The target is an AP2-like integrase N-terminal domain-containing protein from Eubacteriales.

Target sequence: MVYKDSKNGKYRGCFSAGGKRVKLKYWNTPEEAFTEYKTVKEKIIKEYAERYRGQIDEKVYNAMMEWEIEITD

Starting nanobody, numbered sequentially like the target: QVQLVESGGGLVQAGGSLRLSCAASGFTSNIIIIRWYRQAPGKEREWVAAIEIKNGGTYYADSVKGRFTISRDNAKNTVYLQMNSLKPEDTAVYYCNVISLGFDITLREYWGQGTQVTVSA

Here is the predicted structure of the unmutated complex.
Amino acid sequence: MVYKDSKNGKYRGCFSAGGKRVKLKYWNTPEEAFTEYKTVKEKIIKEYAERYRGQIDEKVYNAMMEWEIEITD
Amino acid sequence: QVQLVESGGGLVQAGGSLRLSCAASGFTSNIIIIRWYRQAPGKEREWVAAIEIKNGGTYYADSVKGRFTISRDNAKNTVYLQMNSLKPEDTAVYYCNVISLGFDITLREYWGQGTQVTVSA
């Protein structure tokens, strides 16, 4: 999700993956921060889909590989 | 609170049609795929159809291809199963199934309570 930092007034994406907090770069606009968030999170979702391959339904794997992050995500 | 509510089941003569609905509510994470399963008396639950939420891709079990159509209403977060040319062998409790992808990239699975479909000879 994209957050505004109250101290510097800038925006960044943050989320959790594999029990680790991922904090992305600071940007001047929420739109720029979302672009990075979408790119990074979609890559990680695809990496997790590959880890699950053979353990999950192939249709679920395909849905993860094709998932597009929206601003509400 | 997550809820999956199936509806549209009933009694129909062979050759008839029914439309099942699955209304999904209370999800805070992304629904990525919705599936239909069915369970006849004394048998194991079997997969029937699936729809991918983002791209609309659909999948069918061989036993229902050409007779059943899965679709969705984006505005209502509702998935449908149109069942045509029904046979007595289609008699079962039909279940809606949802796979969600959490913000932490964790998959979770949810089941509805089911709706009865009975096809008389």

Every structure here is computed, and every statement about binding comes from a prediction of interface quality rather than a measurement.

The first mutant combines Ile99Gln and Asp104Gln in the binder's CDR3, and predicted affinity decreases. Gln99 still meets target Val60, while Gln104 stays against target Ser16 and adds a backbone hydrogen bond with Gly18. Elsewhere, binder Ile32 and Ala50 lose touch with target Ala63 and Lys59. A polar amide may suit the greasy Val60 less well than isoleucine does. The starting design remains the reference.

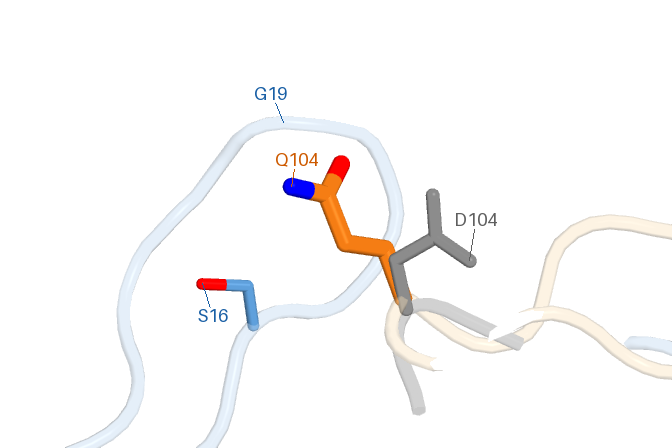
Asp104Gln near target Ser16 and Gly19, with the old side chain gray, the new one orange and target residues blue. Dashes in these pictures mark polar contacts in a single prediction; the text counts only contacts that most of the models share.

With Ile32Leu in CDR1 and Ile99Leu and Leu107Tyr in CDR3, the binder is predicted to bind far worse. The original side chains cover a hydrophobic stretch of the target: Ile32 meets Ala63 and Trp67, Ile99 meets Val60, and Leu107 meets Ile56, Val60 and Met64. The mutant cannot be placed reliably, so its contacts are unknown, but this surface may be sensitive to shape as well as greasiness.

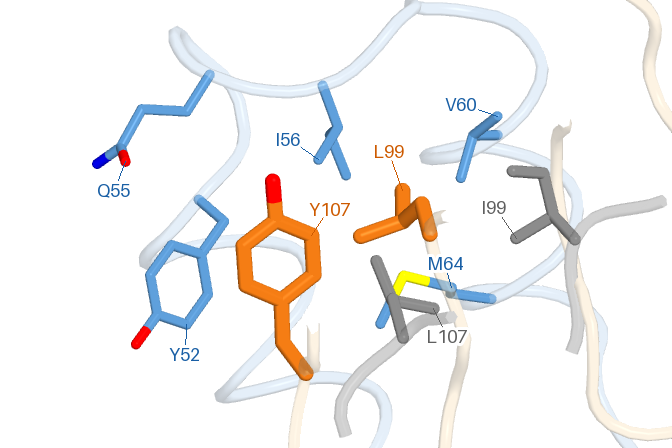
Leu107Tyr and Ile99Leu with target Tyr52, Ile56, Val60 and Met64.

Pairing Ile32Val with Ile105Tyr in CDR3 decreases predicted affinity. The shorter Val32 keeps target Trp67 but loses Ala63. Tyr105 retains the isoleucine's contacts with target Lys41, Ile44, Ile45 and Tyr48, reaches Ala17, and hydrogen-bonds through its backbone to Tyr52. However, binder Leu107 leaves target Val60, and the hydrogen bonds from binder Asn30 and Phe103 disappear. The larger ring may gain its contacts by displacing the loop.

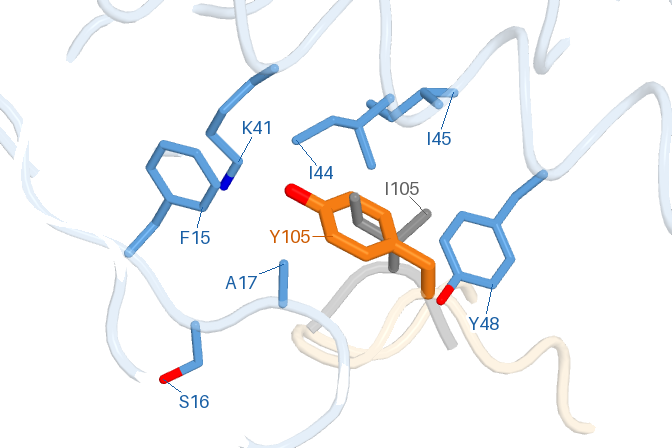
Ile105Tyr among target Phe15, Ala17, Lys41, Ile44, Ile45 and Tyr48.

The CDR1 edits Asn30Ser and Ile33Met leave predicted affinity essentially unchanged. Ser30 still touches target Trp67 but gives up the hydrogen bond to Asp73, and Met33 lies against target Lys59 as isoleucine did. Binder Asp104 gains a backbone hydrogen bond with target Gly18, while binder Asn55 loses its bond to Glu66 and the Ile32–Ala63 and Ala50–Lys59 contacts lapse. Gains and losses may cancel, and the reference stays.

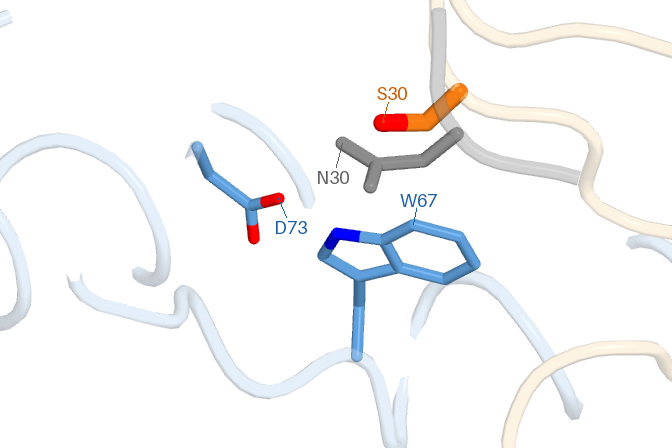
Asn30Ser beside target Trp67 and Asp73.

Predicted affinity decreases sharply for Asn30Tyr together with Asn55Trp in CDR2. In the reference, these small amides hydrogen-bond to target Asp73 and Glu66, respectively. The previous mutant lost both bonds at no net cost, so aromatic bulk is the likelier problem, although there is no dependable model of the complex to confirm it.

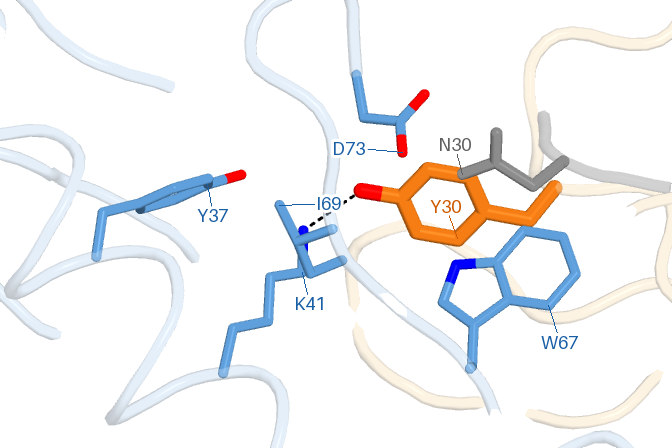
Asn30Tyr with target Tyr37, Lys41, Trp67, Ile69 and Asp73.

Asn30Tyr returns alongside Asp104Phe, and this mutant is also predicted to bind much worse, with no trustworthy binding geometry. Phenylalanine replaces a small, charged residue that rested against target Ser16. The shared edit suggests that tyrosine fits poorly beside target Trp67, but its partner could be harmful in each case.

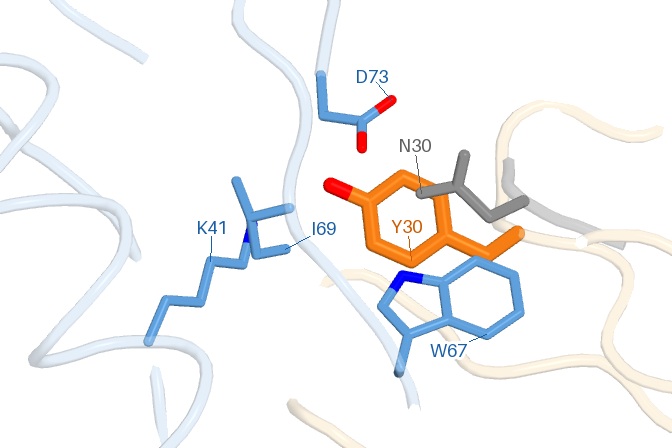
Asn30Tyr near target Lys41, Trp67, Ile69 and Asp73.

Combining Tyr59Phe in CDR2 with Ile105Leu and Leu107Asn produces a large decrease in predicted affinity. Binder Tyr59, which lay against target Lys59, loses only a hydroxyl, and position 105 changes its branching. The most drastic chemical change is the polar Asn107, replacing a leucine among target Ile56, Val60 and Met64. That makes it a plausible culprit, though the mutant's placement is too uncertain to tell.

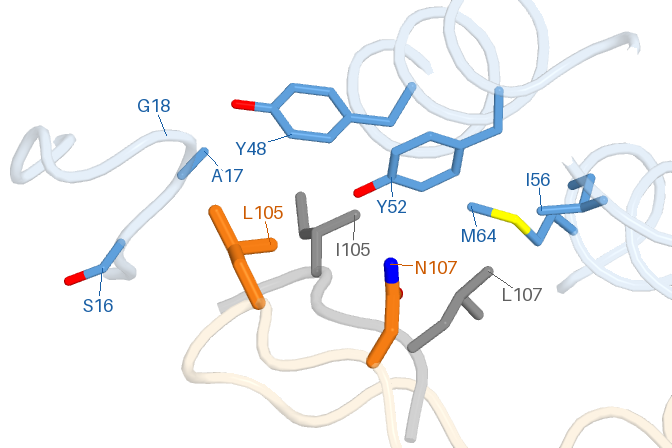
Ile105Leu and Leu107Asn, laid onto the reference's pose, near target Ala17, Tyr48, Ile56 and Met64.

When Asn30Ser and Ile33Met are joined by Gly57Arg in CDR2, predicted affinity increases. The CDR1 pair makes the same contacts as before, and since it was neutral by itself, the gain points to Arg57. Glycine had no steady partner, whereas arginine forms a salt bridge with target Glu66. Its positive charge may also offset the repulsion between Glu66 and the nearby binder Glu52. This mutant becomes the reference, carrying all three edits forward.

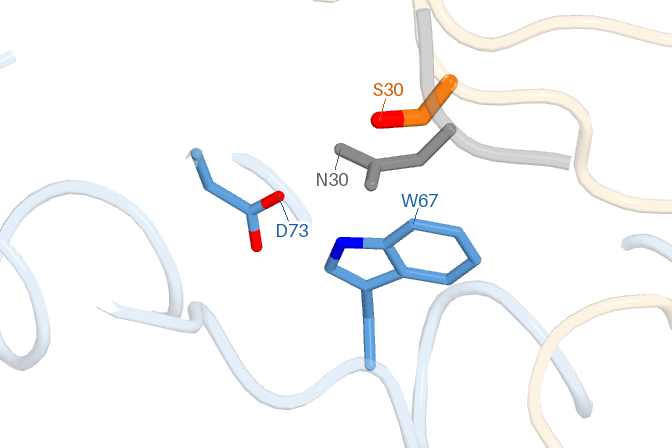
Asn30Ser with target Trp67 and Asp73.

The mutant with Ser100Asp and Thr106Val, both in CDR3, is predicted to bind better. Position 100 has no lasting target contact before or after, and Val106 only grazes target Gly18 and Tyr52, where threonine grazed Tyr52. The clearer changes are nearby: binder Leu101 now reaches target Trp67, and the backbone of binder Phe103 hydrogen-bonds to Lys41 again. The edits may act by settling the loop's shape, and both enter the reference.

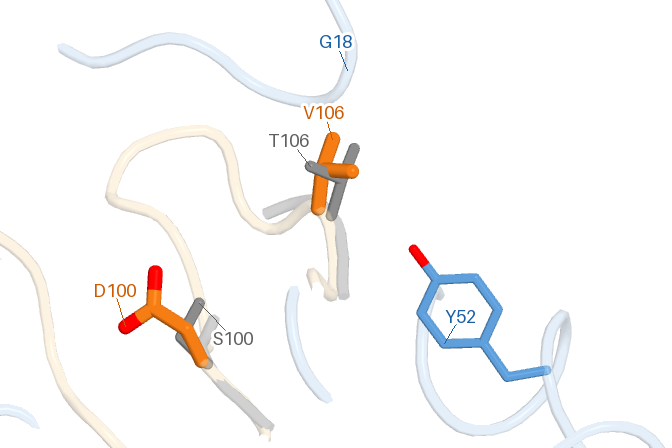
Thr106Val and Ser100Asp, with target Gly18 and Tyr52.

Glu52Ile in CDR2, made with Val106Ser, greatly decreases predicted affinity. Ile52 removes the negative charge near target Glu66 and touches Lys59, which looks attractive on paper. But Ser106 loses the valine's light contacts, binder Phe103 and Asp104 lose their backbone hydrogen bonds, and framework Trp47 parts from target Lys59. Any electrostatic relief seems to be outweighed by a disturbed fit.

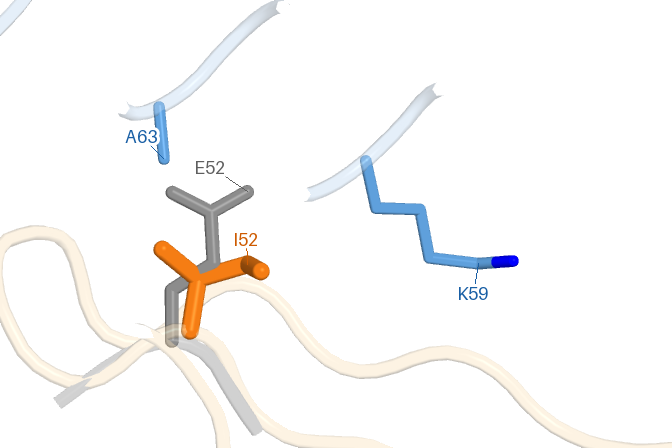
Glu52Ile beside target Lys59 and Ala63.

A mutant carrying Lys54Ile in CDR2 and Val106Ser is predicted to bind far worse, and no convincing complex emerges. In the reference, binder Lys54 lies along target Trp67, hydrogen-bonds to the Glu68 backbone and forms salt bridges with Glu70 and Asp73. Isoleucine cannot supply those polar interactions. Still, Ser106 was present in the previous decrease too, so the lysine's loss may not be the whole cause.

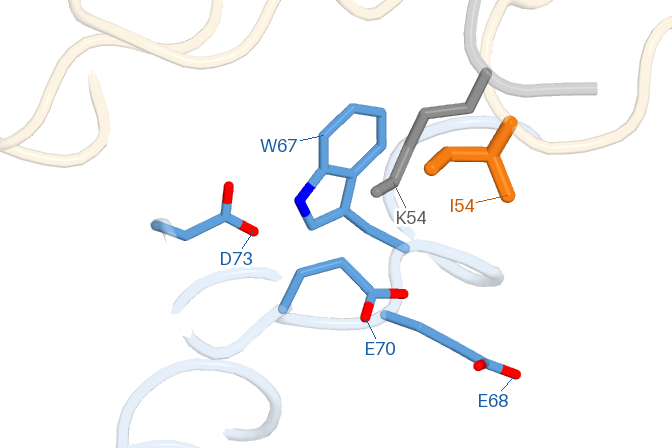
Lys54Ile with target Trp67, Glu68, Glu70 and Asp73.

For Ile32Asp, Tyr59Arg and the CDR3 edit Leu101Phe, predicted affinity decreases steeply. The mutant's position is unresolved, but the old contacts suggest a risk for each edit. Asp32 brings charge to a hydrophobic contact with target Trp67, Arg59 sets a positive charge by target Lys59, and Phe101 needs more room where leucine met target Ile45 and Trp67.

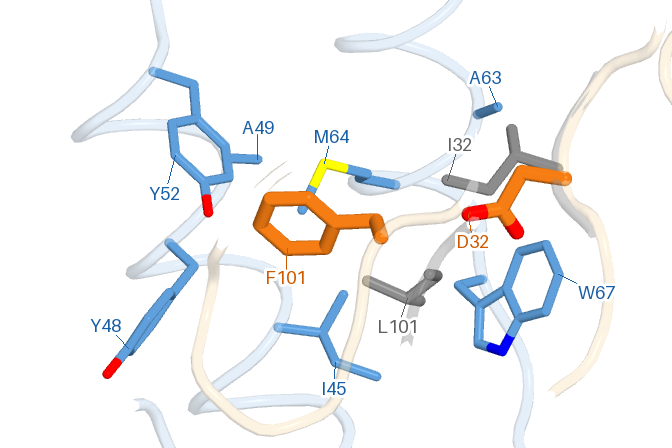
Leu101Phe and Ile32Asp, laid onto the reference's pose, near target Ile45, Tyr48, Ala63 and Trp67.

The combination of Arg57Lys, Val106Met and Leu107Val is predicted to bind much worse. Lys57 keeps the charge but not the salt bridge with target Glu66, and Met106 finds no steady partner. The shorter Val107 retains target Met64 but loses Tyr52 and Ile56, and binder Asp104 loses its bond to Gly18. Even chemically similar replacements can give up important reach or shape.

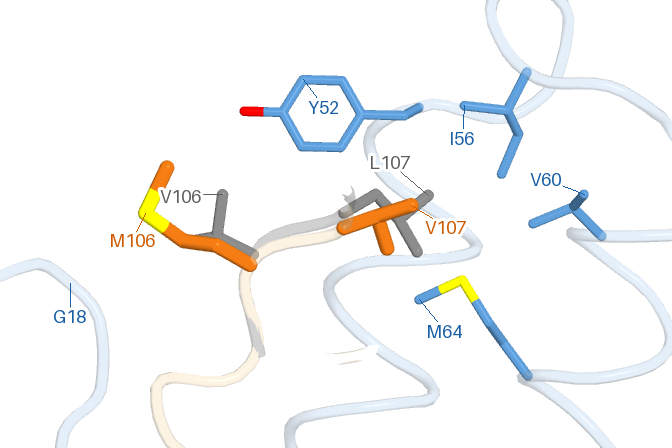
Leu107Val and Val106Met with target Gly18, Tyr52, Ile56, Val60 and Met64.

Arg57Lys paired with Ile99Glu also brings a large decrease in predicted affinity. Lysine again fails to hold target Glu66, perhaps because it lacks arginine's length and broad guanidinium group. Glu99 still touches target Val60, but placing a carboxylate against a hydrophobic side chain probably costs it favorable contact with water. Either edit could contribute.

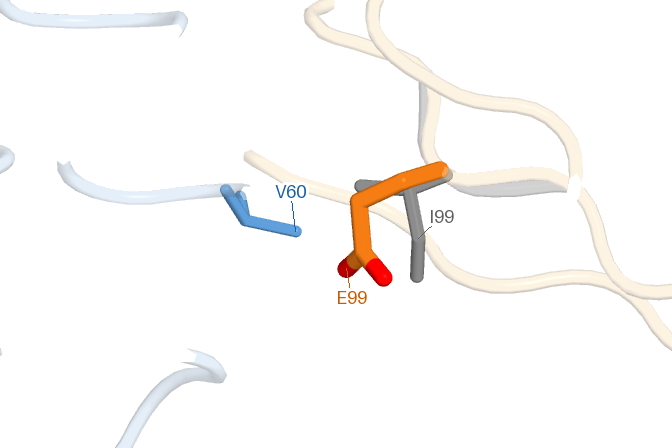
Ile99Glu beside target Val60.

With Arg35Lys in CDR1 and Tyr59Trp, predicted affinity increases. Lys35 preserves the salt bridge with target Asp57, and Trp59 rests against target Lys59 as tyrosine did. The broader indole may cover more of that lysine's hydrocarbon chain, but the partners are unchanged, so the contacts do not explain the gain or assign it to either edit. Both pass into the reference.

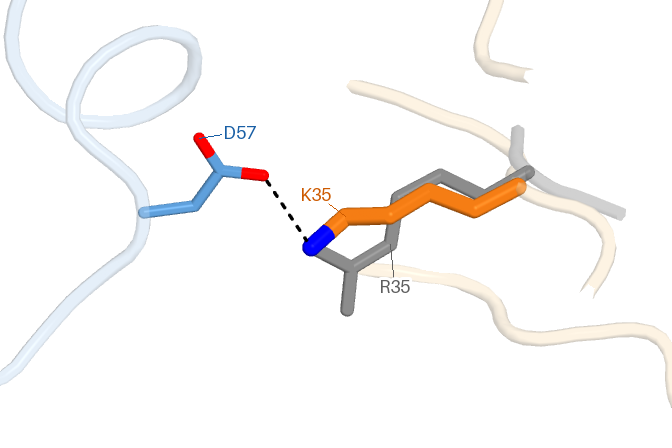
Arg35Lys beside target Asp57.

Introducing Phe103Asp and Ile105Glu into CDR3 decreases predicted affinity drastically, leaving no reliable model of the complex. Binder Phe103 bonded to target Lys41 through its backbone, while Ile105 nestled among target Phe15, Ala17, Lys41, Ile44, Ile45 and Tyr48. Despite the lysine, this site is mostly hydrophobic, and burying glutamate there is likely to be costly.

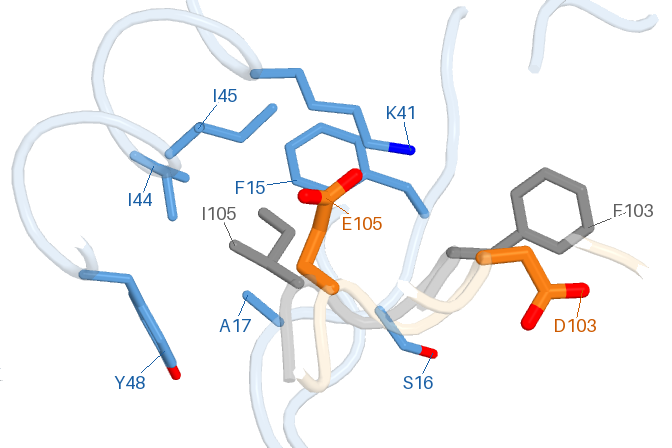
Ile105Glu and Phe103Asp, laid onto the reference's pose, with target Phe15, Lys41, Ile44, Ile45 and Tyr48.

The best design overall carries Asn30Ser, Ile33Met, Arg35Lys, Gly57Arg, Tyr59Trp, Ser100Asp and Thr106Val. It is predicted to bind far better than the starting nanobody, with a confidently modelled interface.

Final sequence: QVQLVESGGGLVQAGGSLRLSCAASGFTSSIIMIKWYRQAPGKEREWVAAIEIKNGRTWYADSVKGRFTISRDNAKNTVYLQMNSLKPEDTAVYYCNVIDLGFDIVLREYWGQGTQVTVSA

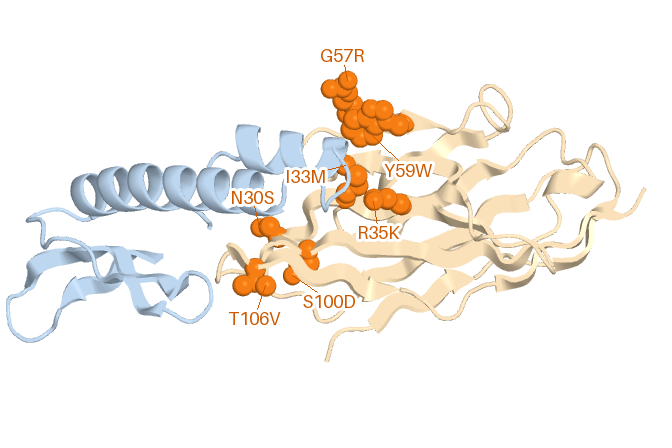
The whole final complex, with the target pale blue, the binder pale orange and side chains that differ from the start as orange spheres.

The predictions favor a binder that covers the target's hydrophobic surface with closely fitting aliphatic side chains. Binder Ile105 occupies the site around target Phe15, Ile44, Ile45 and Tyr48, while Ile99 and Leu107 together cover Ile56, Val60 and Met64. Binder Ile32, Leu101 and a small residue at position 30 meet target Trp67. Backbone hydrogen bonds from binder positions 103 and 104 hold CDR3 to target Lys41 and Gly18, with valine favored at 106.

Around this core, the predictions favor positive side chains facing the target's acidic residues: Lys35 at Asp57, Lys54 toward the loop bearing Glu68 and Glu70, and arginine at binder position 57. That arginine's bridge to Glu66 is absent from the final model, so its role is less certain. Target Lys59 is well covered by binder Met33, Trp47 and Trp59.

The changes to avoid are polar or charged residues at binder positions 32, 99, 105 and 107, added aromatic bulk at 30, 105 and 107, lysine at 57 and serine at 106. Because these edits always came with others, each warning is an inference from the combinations modelled.